User: The target is 50S ribosomal protein L25 from Pseudochrobactrum, possibly just one domain of it, and the binder is a 93-residue minibinder.

Target sequence: MSEVKTLKAVKRERAGKGSSRALRNDGQIPAVIYGDKQPALSVAIDYKTVYYLIYGGGFKSTVFNIEVDGQIIKAQPKDYQMDRVKDTPLHVDFIRVA

Starting binder sequence: QEFSKEELREKIAELEKELTEKIKEFYAEEFDVEFFENYDDPEDAFFDFKEKALEKNSEKGKDQEPVASLLNKLFDAMMRFARLILELKRANQ

Backbone model:
Amino acid sequence: MSEVKTLKAVKRERAGKGSSRALRNDGQIPAVIYGDKQPALSVAIDYKTVYYLIYGGGFKSTVFNIEVDGQIIKAQPKDYQMDRVKDTPLHVDFIRVA
Amino acid sequence: QEFSKEELREKIAELEKELTEKIKEFYAEEFDVEFFENYDDPEDAFFDFKEKALEKNSEKGKDQEPVASLLNKLFDAMMRFARLILELKRANQ
Repeated sequence: MSEVKTLKAVKRERAGKGSSRALRNDGQIPAVIYGDKQPALSVAIDYKTVYYLIYGGGFKSTVFNIEVDGQIIKAQPKDYQMDRVKDTPLHVDFIRVA
Repeated sequence: QEFSKEELREKIAELEKELTEKIKEFYAEEFDVEFFENYDDPEDAFFDFKEKALEKNSEKGKDQEPVASLLNKLFDAMMRFARLILELKRANQ
């Protein structure tokens, strides 16, 4: 499960009121990329993609090439939060790999 | 010793107060309780809150990982309390 995978993400212009709900309605999940002494970057990722990555095993041990606006950010999942009633993912933290 | 329903309510209130104070520490300037009142779903409010806190912390040039870790632990604590509150409500009918 040390395979490097590519993950498409869309940069979000801002974190703000109601944005997480809107993403969920569009089949997306909010995520943040931080670390490597660079600013935090808020992105959106396809819900089904994240769901299967989490339940497929090895998610937190996988280094991803996250494609954002034509740029690649190499990052590894640091943490994620689940809806404990539905067992569905709500949010993902990625930490940059230098 | 087992906790009575009143003791459980007191513990929930104490920890909710502690969580609220910790949330305010991460929003040094413009964030207040009114932000959360405008959401129907507290999970959505929390994640919008978290990312706004990380954004403001980034503007100050600070490392985001410790802030994110504390916020994620806060989320876990809040979800445990929400479940306790539901359990208490069902015990009261």

What does the site look like?

Expert: The target offers a sheet carrying V32, Y34, K78, D79, Q81, L90, H91 and D93. Around it lie a basic loop and helix running from R14 to R24, a loop from G35 to A40, and R84 in another loop. The binder faces these with helices 3 and 4 and the loop before helix 3. All structures and binding effects here are computed, not measured.

User: What happens in the first trial, with D41E in that binder loop?

Expert: The modelled interface is essentially unchanged. D41 forms a salt bridge with target R24, while the longer glutamate finds no steady partner. The bridge appears dispensable, and the starting design remains the parent sequence.

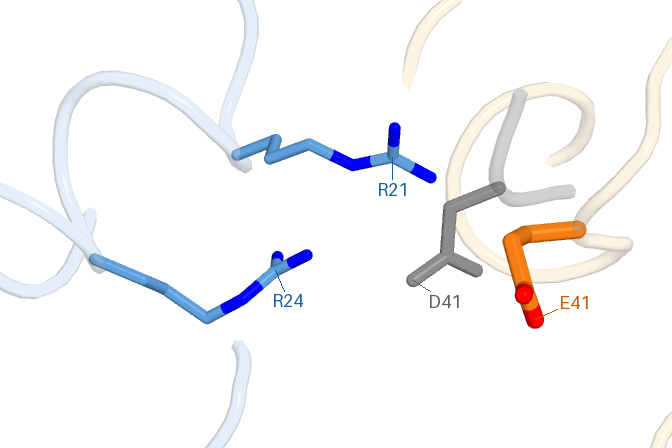
D41E near target R21 and R24, with the old side chain in gray, the new one in orange and target residues in blue. In every panel, a dashed line is a polar contact in that particular model; only those that persist from model to model count as bonds in the text.

User: And removing that side chain with D41G?

Expert: This too is expected to make little difference. Glycine gives up the bridge to target R24 and only grazes R21, again suggesting that little depends on D41 here. The mutation is not kept.

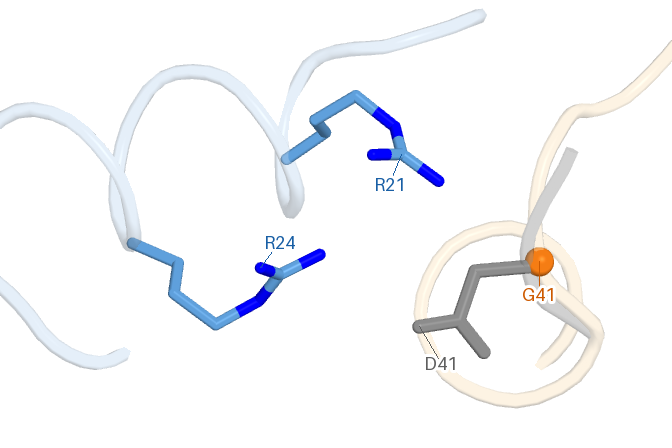
D41G with target R21 and R24.

User: What about reversing a charge on helix 4 with D76K?

Expert: The modelled interface holds level, so the parent sequence stays. Aspartate pairs with target R84, whereas lysine makes no lasting contact. That ion pair seems to be worth little, perhaps because water competes for both charges.

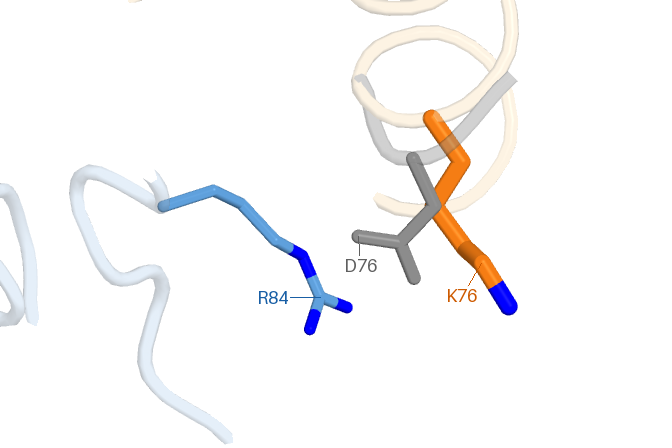
D76K beside target R84.

User: How does D76Y fare?

Expert: The modelled interface improves greatly. Tyrosine replaces the salt bridge by lying against target R84, and an aromatic ring plausibly suits arginine's flat, charged end. Contacts also shift farther away: binder D48 gains a bridge to target R14, and binder D41 takes over target R21 from D40. The D76Y variant becomes the parent sequence.

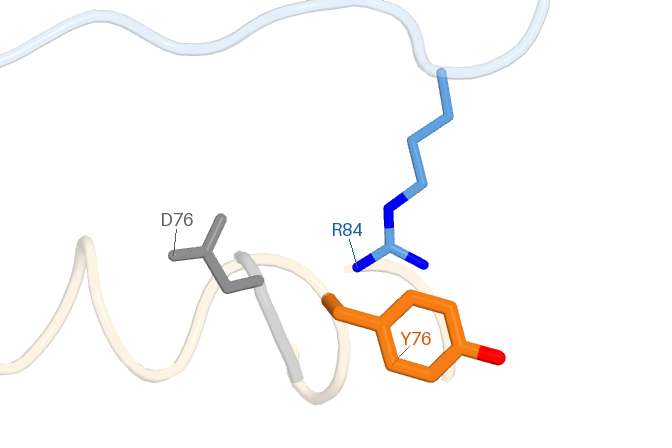
D76Y beside target R84.

User: What does D48E do on helix 3?

Expert: It is expected neither to help nor to hurt. D48 bridges to target R14 and rests against A15 and G16, while glutamate only brushes R14 and A15. A close fit here seems unnecessary, and D48 stays.

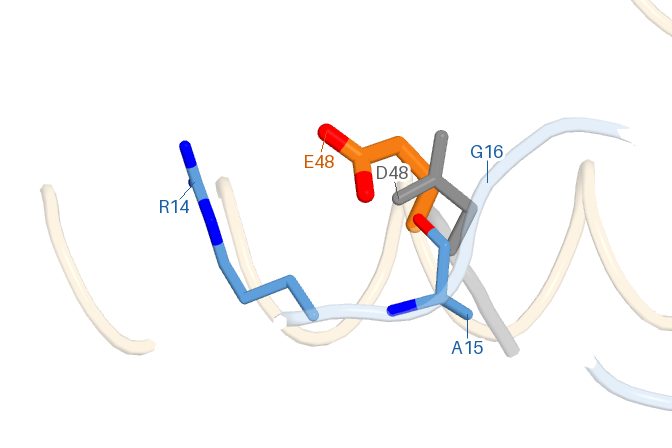
D48E with target R14, A15 and G16.

User: What about E55Q/S58L, farther along that helix?

Expert: The pair is expected to help a great deal. Position 55 trades a salt bridge with target R14 for a light touch on P39. Position 58 loses a hydrogen bond to the target's A40 backbone, but leucine nestles against K37, Q38 and P39. Binder L54 also gains contact with target A40, and binder Q64 bonds to the target's G35 backbone.

Closer packing along this loop is a likely explanation, though neither mutation is tried alone. Both join D76Y in the parent sequence.

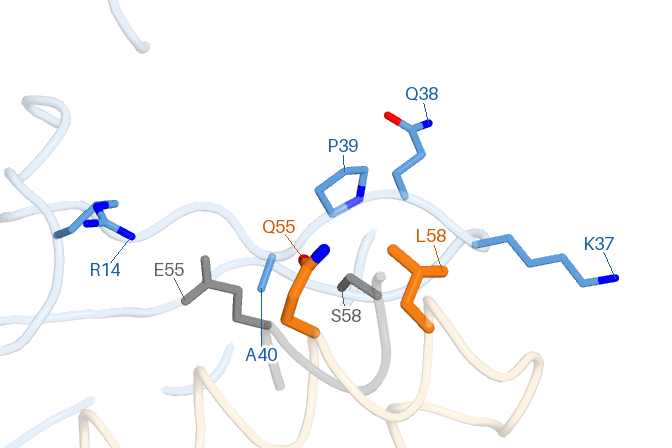
E55Q/S58L with target R14, K37, Q38, P39 and A40.

User: How does D41E behave on this background?

Expert: Here the modelled interface deteriorates, and the mutation is dropped. Aspartate skims target R21, and glutamate skims R24 instead. These faint contacts do not explain the loss, but a mutation that is neutral in one background evidently need not be in another.

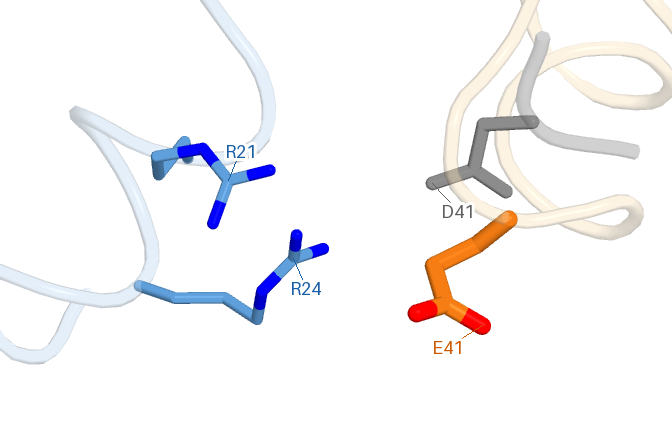
D41E with target R21 and R24.

User: And E51T, in the middle of helix 3?

Expert: No real change is predicted. Glutamate lies against target V32 and hydrogen-bonds to S42, while the shorter threonine hardly reaches V32 and A40. The glutamate seems to add little, but with no gain the parent sequence stands.

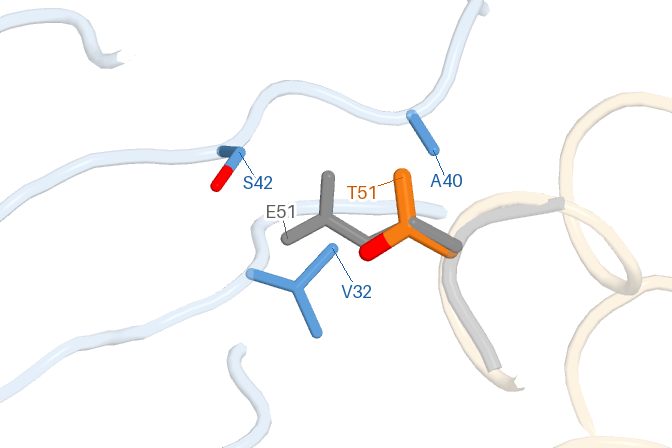
E51T with target V32, A40 and S42.

User: What comes of D48L/K50A?

Expert: Together they are expected to hurt badly, and neither is kept. Leucine has a looser hold on target A15 than aspartate does, and alanine cannot replace the salt bridge from binder K50 to target D93. Losing that bridge may be the cause, but so may placing a greasy side chain by the basic loop. The trial cannot separate the two.

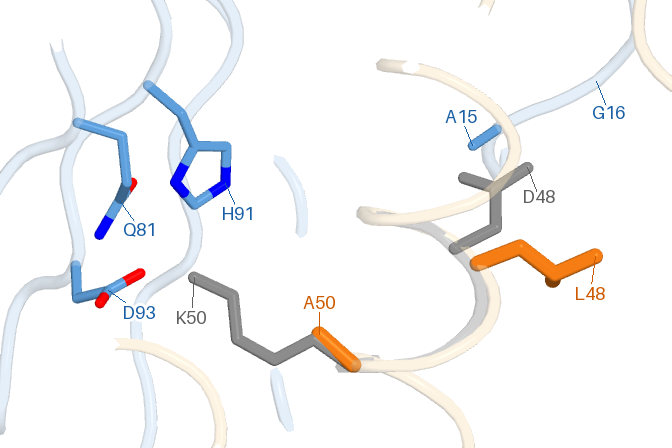
D48L/K50A with target A15, G16, Q81, H91 and D93.

User: What about D41E/Y76D?

Expert: The modelled interface deteriorates sharply, so both are discarded. E41 gains a salt bridge to target R21, and D76 forms one with R84. However, Y76 in the parent sequence both lies against target R84 and hydrogen-bonds to it and to the M82 backbone. The new ion pairs apparently cannot make up for that, although D41E may share the blame.

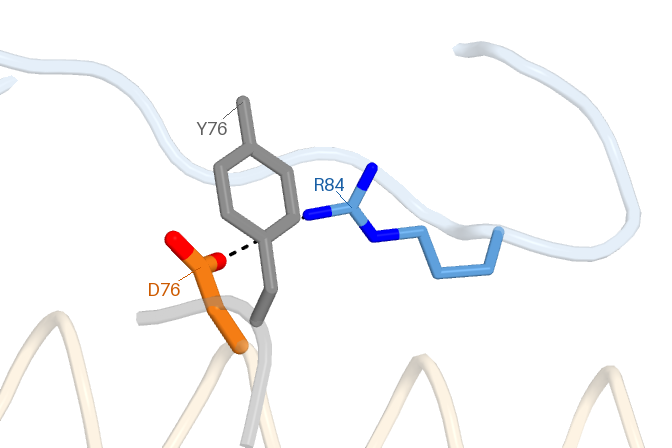
Y76D beside target R84, with the old binder laid onto the new pose.

User: And moving the aromatic ring, with E43Y/Y76Q?

Expert: A large deterioration is predicted, and the parent sequence is retained. At the start of helix 3, Y43 keeps glutamate's contact with target L90 but loses its bridge to R24. Q76 holds on to neither M82 nor R84 of the target. Glutamine can form hydrogen bonds, so this hints that the ring matters, but E43Y could also contribute.

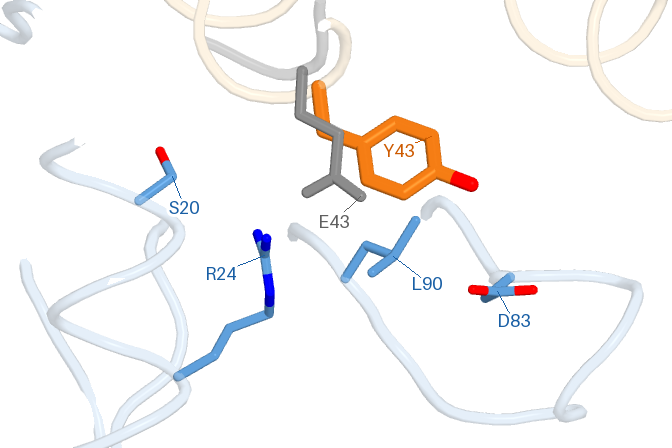
E43Y with target S20, R24, D83 and L90.

User: What does Y76D do alone?

Expert: By itself it is expected to hurt severely. Aspartate restores the bridge to target R84 but gives up tyrosine's packing there and its bond to the M82 backbone. This isolates position 76, where the predictions strongly prefer tyrosine to a complementary charge. Y76 stays.

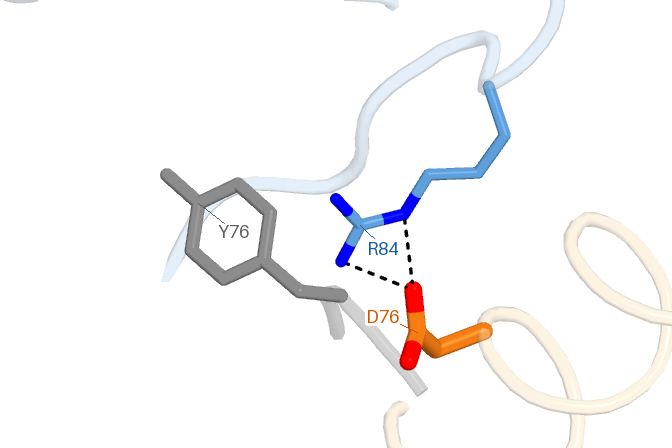
Y76D and target R84, with the old binder superposed on the new pose.

User: How about D48E on the current parent sequence?

Expert: The modelled interface is much the same. Aspartate sits against target A15, while glutamate reaches out to form a salt bridge with R14. Either acid seems to serve, and the mutation is not adopted.

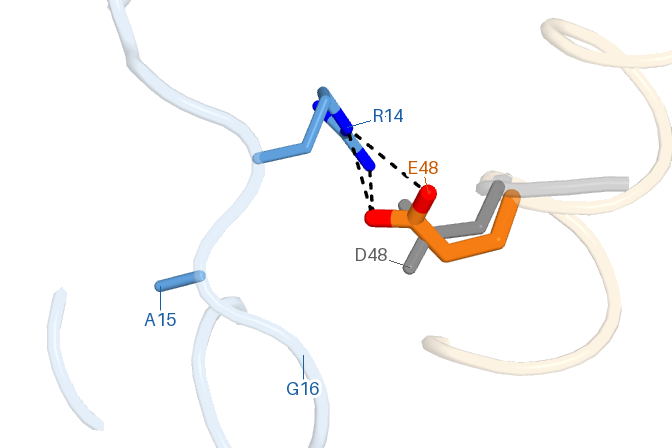
D48E near target R14, A15 and G16.

User: What happens with N72F on helix 4?

Expert: It is expected to hurt greatly, and the binder no longer has a reliably predicted position on the target. N72 hydrogen-bonds to target D79, Q81 and D93. Phenylalanine cannot make those bonds and probably crowds this polar patch, though its own contacts cannot be read from so uncertain a model. N72 is retained.

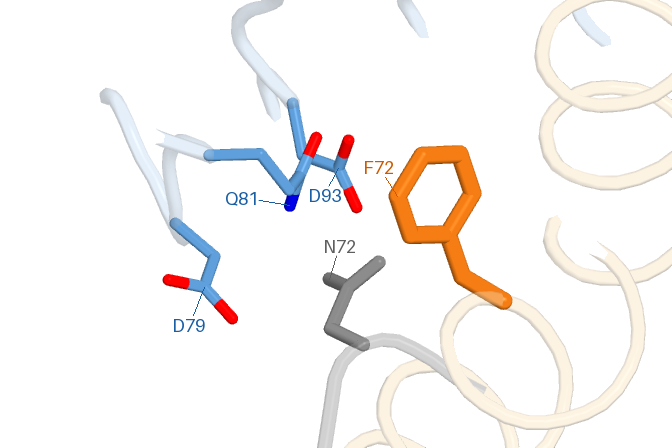
N72F with target D79, Q81 and D93, the variant laid onto the earlier design's pose.

User: And K50Y?

Expert: The modelled interface deteriorates, so K50 stays. Tyrosine touches target D93 and hydrogen-bonds to it, but the salt bridge is gone. Binder N72 also loses its bond to target D79, and binder Q64 its bond to the target's Q38 backbone. Along with D48L/K50A, this suggests that a positive charge is useful opposite D93.

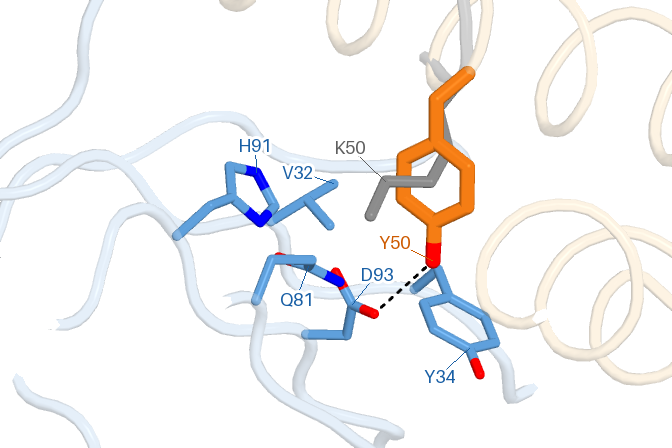
K50Y with target V32, Y34, Q81, H91 and D93.

User: What does E43N/F47Y do?

Expert: The predicted effect is neutral, and neither is carried forward. N43 loses the bridge to target R24 and only brushes S20 and L90. At position 47, phenylalanine rests on target Q81 and H91, while tyrosine meets S20, P30 and H91. Either both mutations are tolerated or their effects cancel.

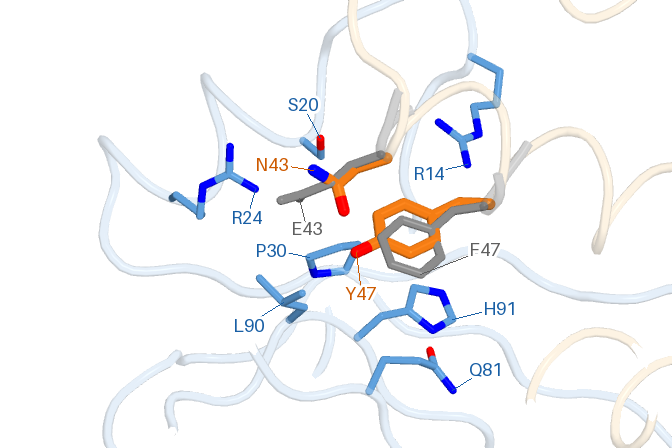
E43N/F47Y with target R14, S20, R24, P30, Q81, L90 and H91.

User: Is it different with F47L?

Expert: No, the modelled interface neither improves nor deteriorates appreciably. Leucine keeps the contact with target H91 and exchanges Q81 for P30. A sizeable hydrophobic side chain seems sufficient, with no need for a ring. The parent sequence keeps F47.

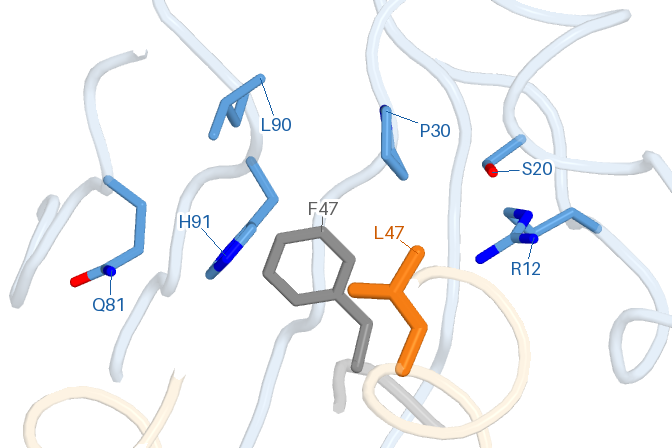
F47L with target R12, S20, P30, Q81, L90 and H91.

User: What about E51Y?

Expert: This mutation is expected to help, and it enters the parent sequence. In place of glutamate's contact with target V32 and hydrogen bond to S42, tyrosine lies across R14, A40 and S42. Nearby, binder L54 settles against target V32, binder Q55 against target P39, and binder K50 bonds to target Q81. Since threonine makes no difference here, the gain probably comes from the ring filling space and not simply from removing a charge.

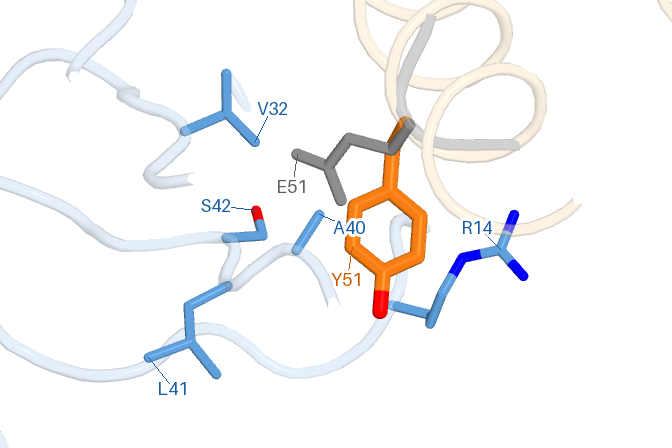
E51Y with target R14, V32, A40, L41 and S42.

User: And L84F on the binder's helix 4?

Expert: The modelled interface is unaffected. Neither leucine nor phenylalanine makes steady contact with the target, so the added bulk has nothing there to engage. The mutation is left out.

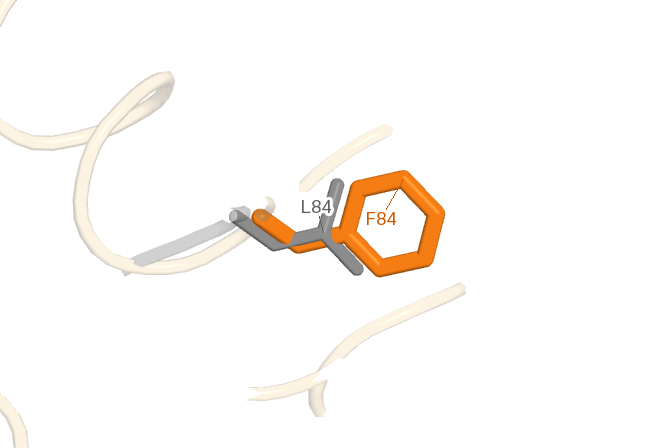
L84F, with no target residue close enough to be drawn.

User: Which design comes out best overall?

Expert: The one carrying E51Y/E55Q/S58L/D76Y. Its modelled interface is far better than that of the starting design and is predicted with confidence.

Final binder sequence: QEFSKEELREKIAELEKELTEKIKEFYAEEFDVEFFENYDDPEDAFFDFKYKALQKNLEKGKDQEPVASLLNKLFYAMMRFARLILELKRANQ

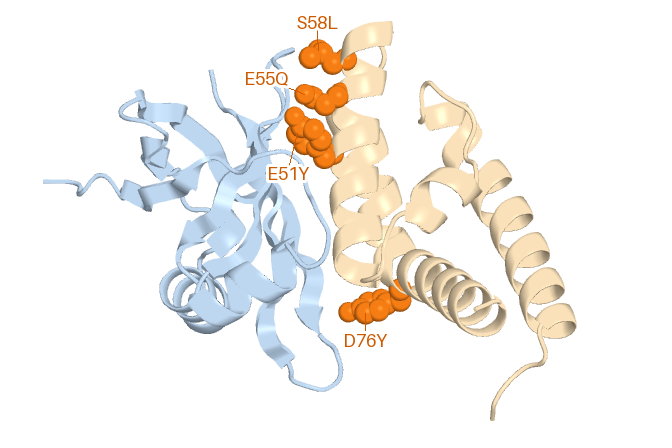
The whole final complex, with the target in pale blue, the binder in pale orange and the side chains that differ from the start as orange spheres.

User: So what does this target want from a binder?

Expert: The predictions favor broad packing around a polar center. They favor tyrosine at binder position 76, against target R84 and the M82 backbone, and at position 51, against target R14, A40 and S42. They also favor Q55 and L58 as a pair along the target's K37 to A40 stretch, with binder L54 covering target V32 and Y34.

At the center, they favor keeping binder N72 for its hydrogen bonds to target D79, Q81 and D93, and binder K50 for its charge opposite D93. There is more freedom at binder position 47, where phenylalanine or leucine can cover target H91, and at 48, where either acid serves.

The changes to avoid are aromatic replacements at 50 or 72, giving up Y76, the D48L/K50A pair and, in the later background, D41E. Adding salt bridges to the target's arginines brings no predicted gain in these trials, whereas both tyrosines that are kept lie against one.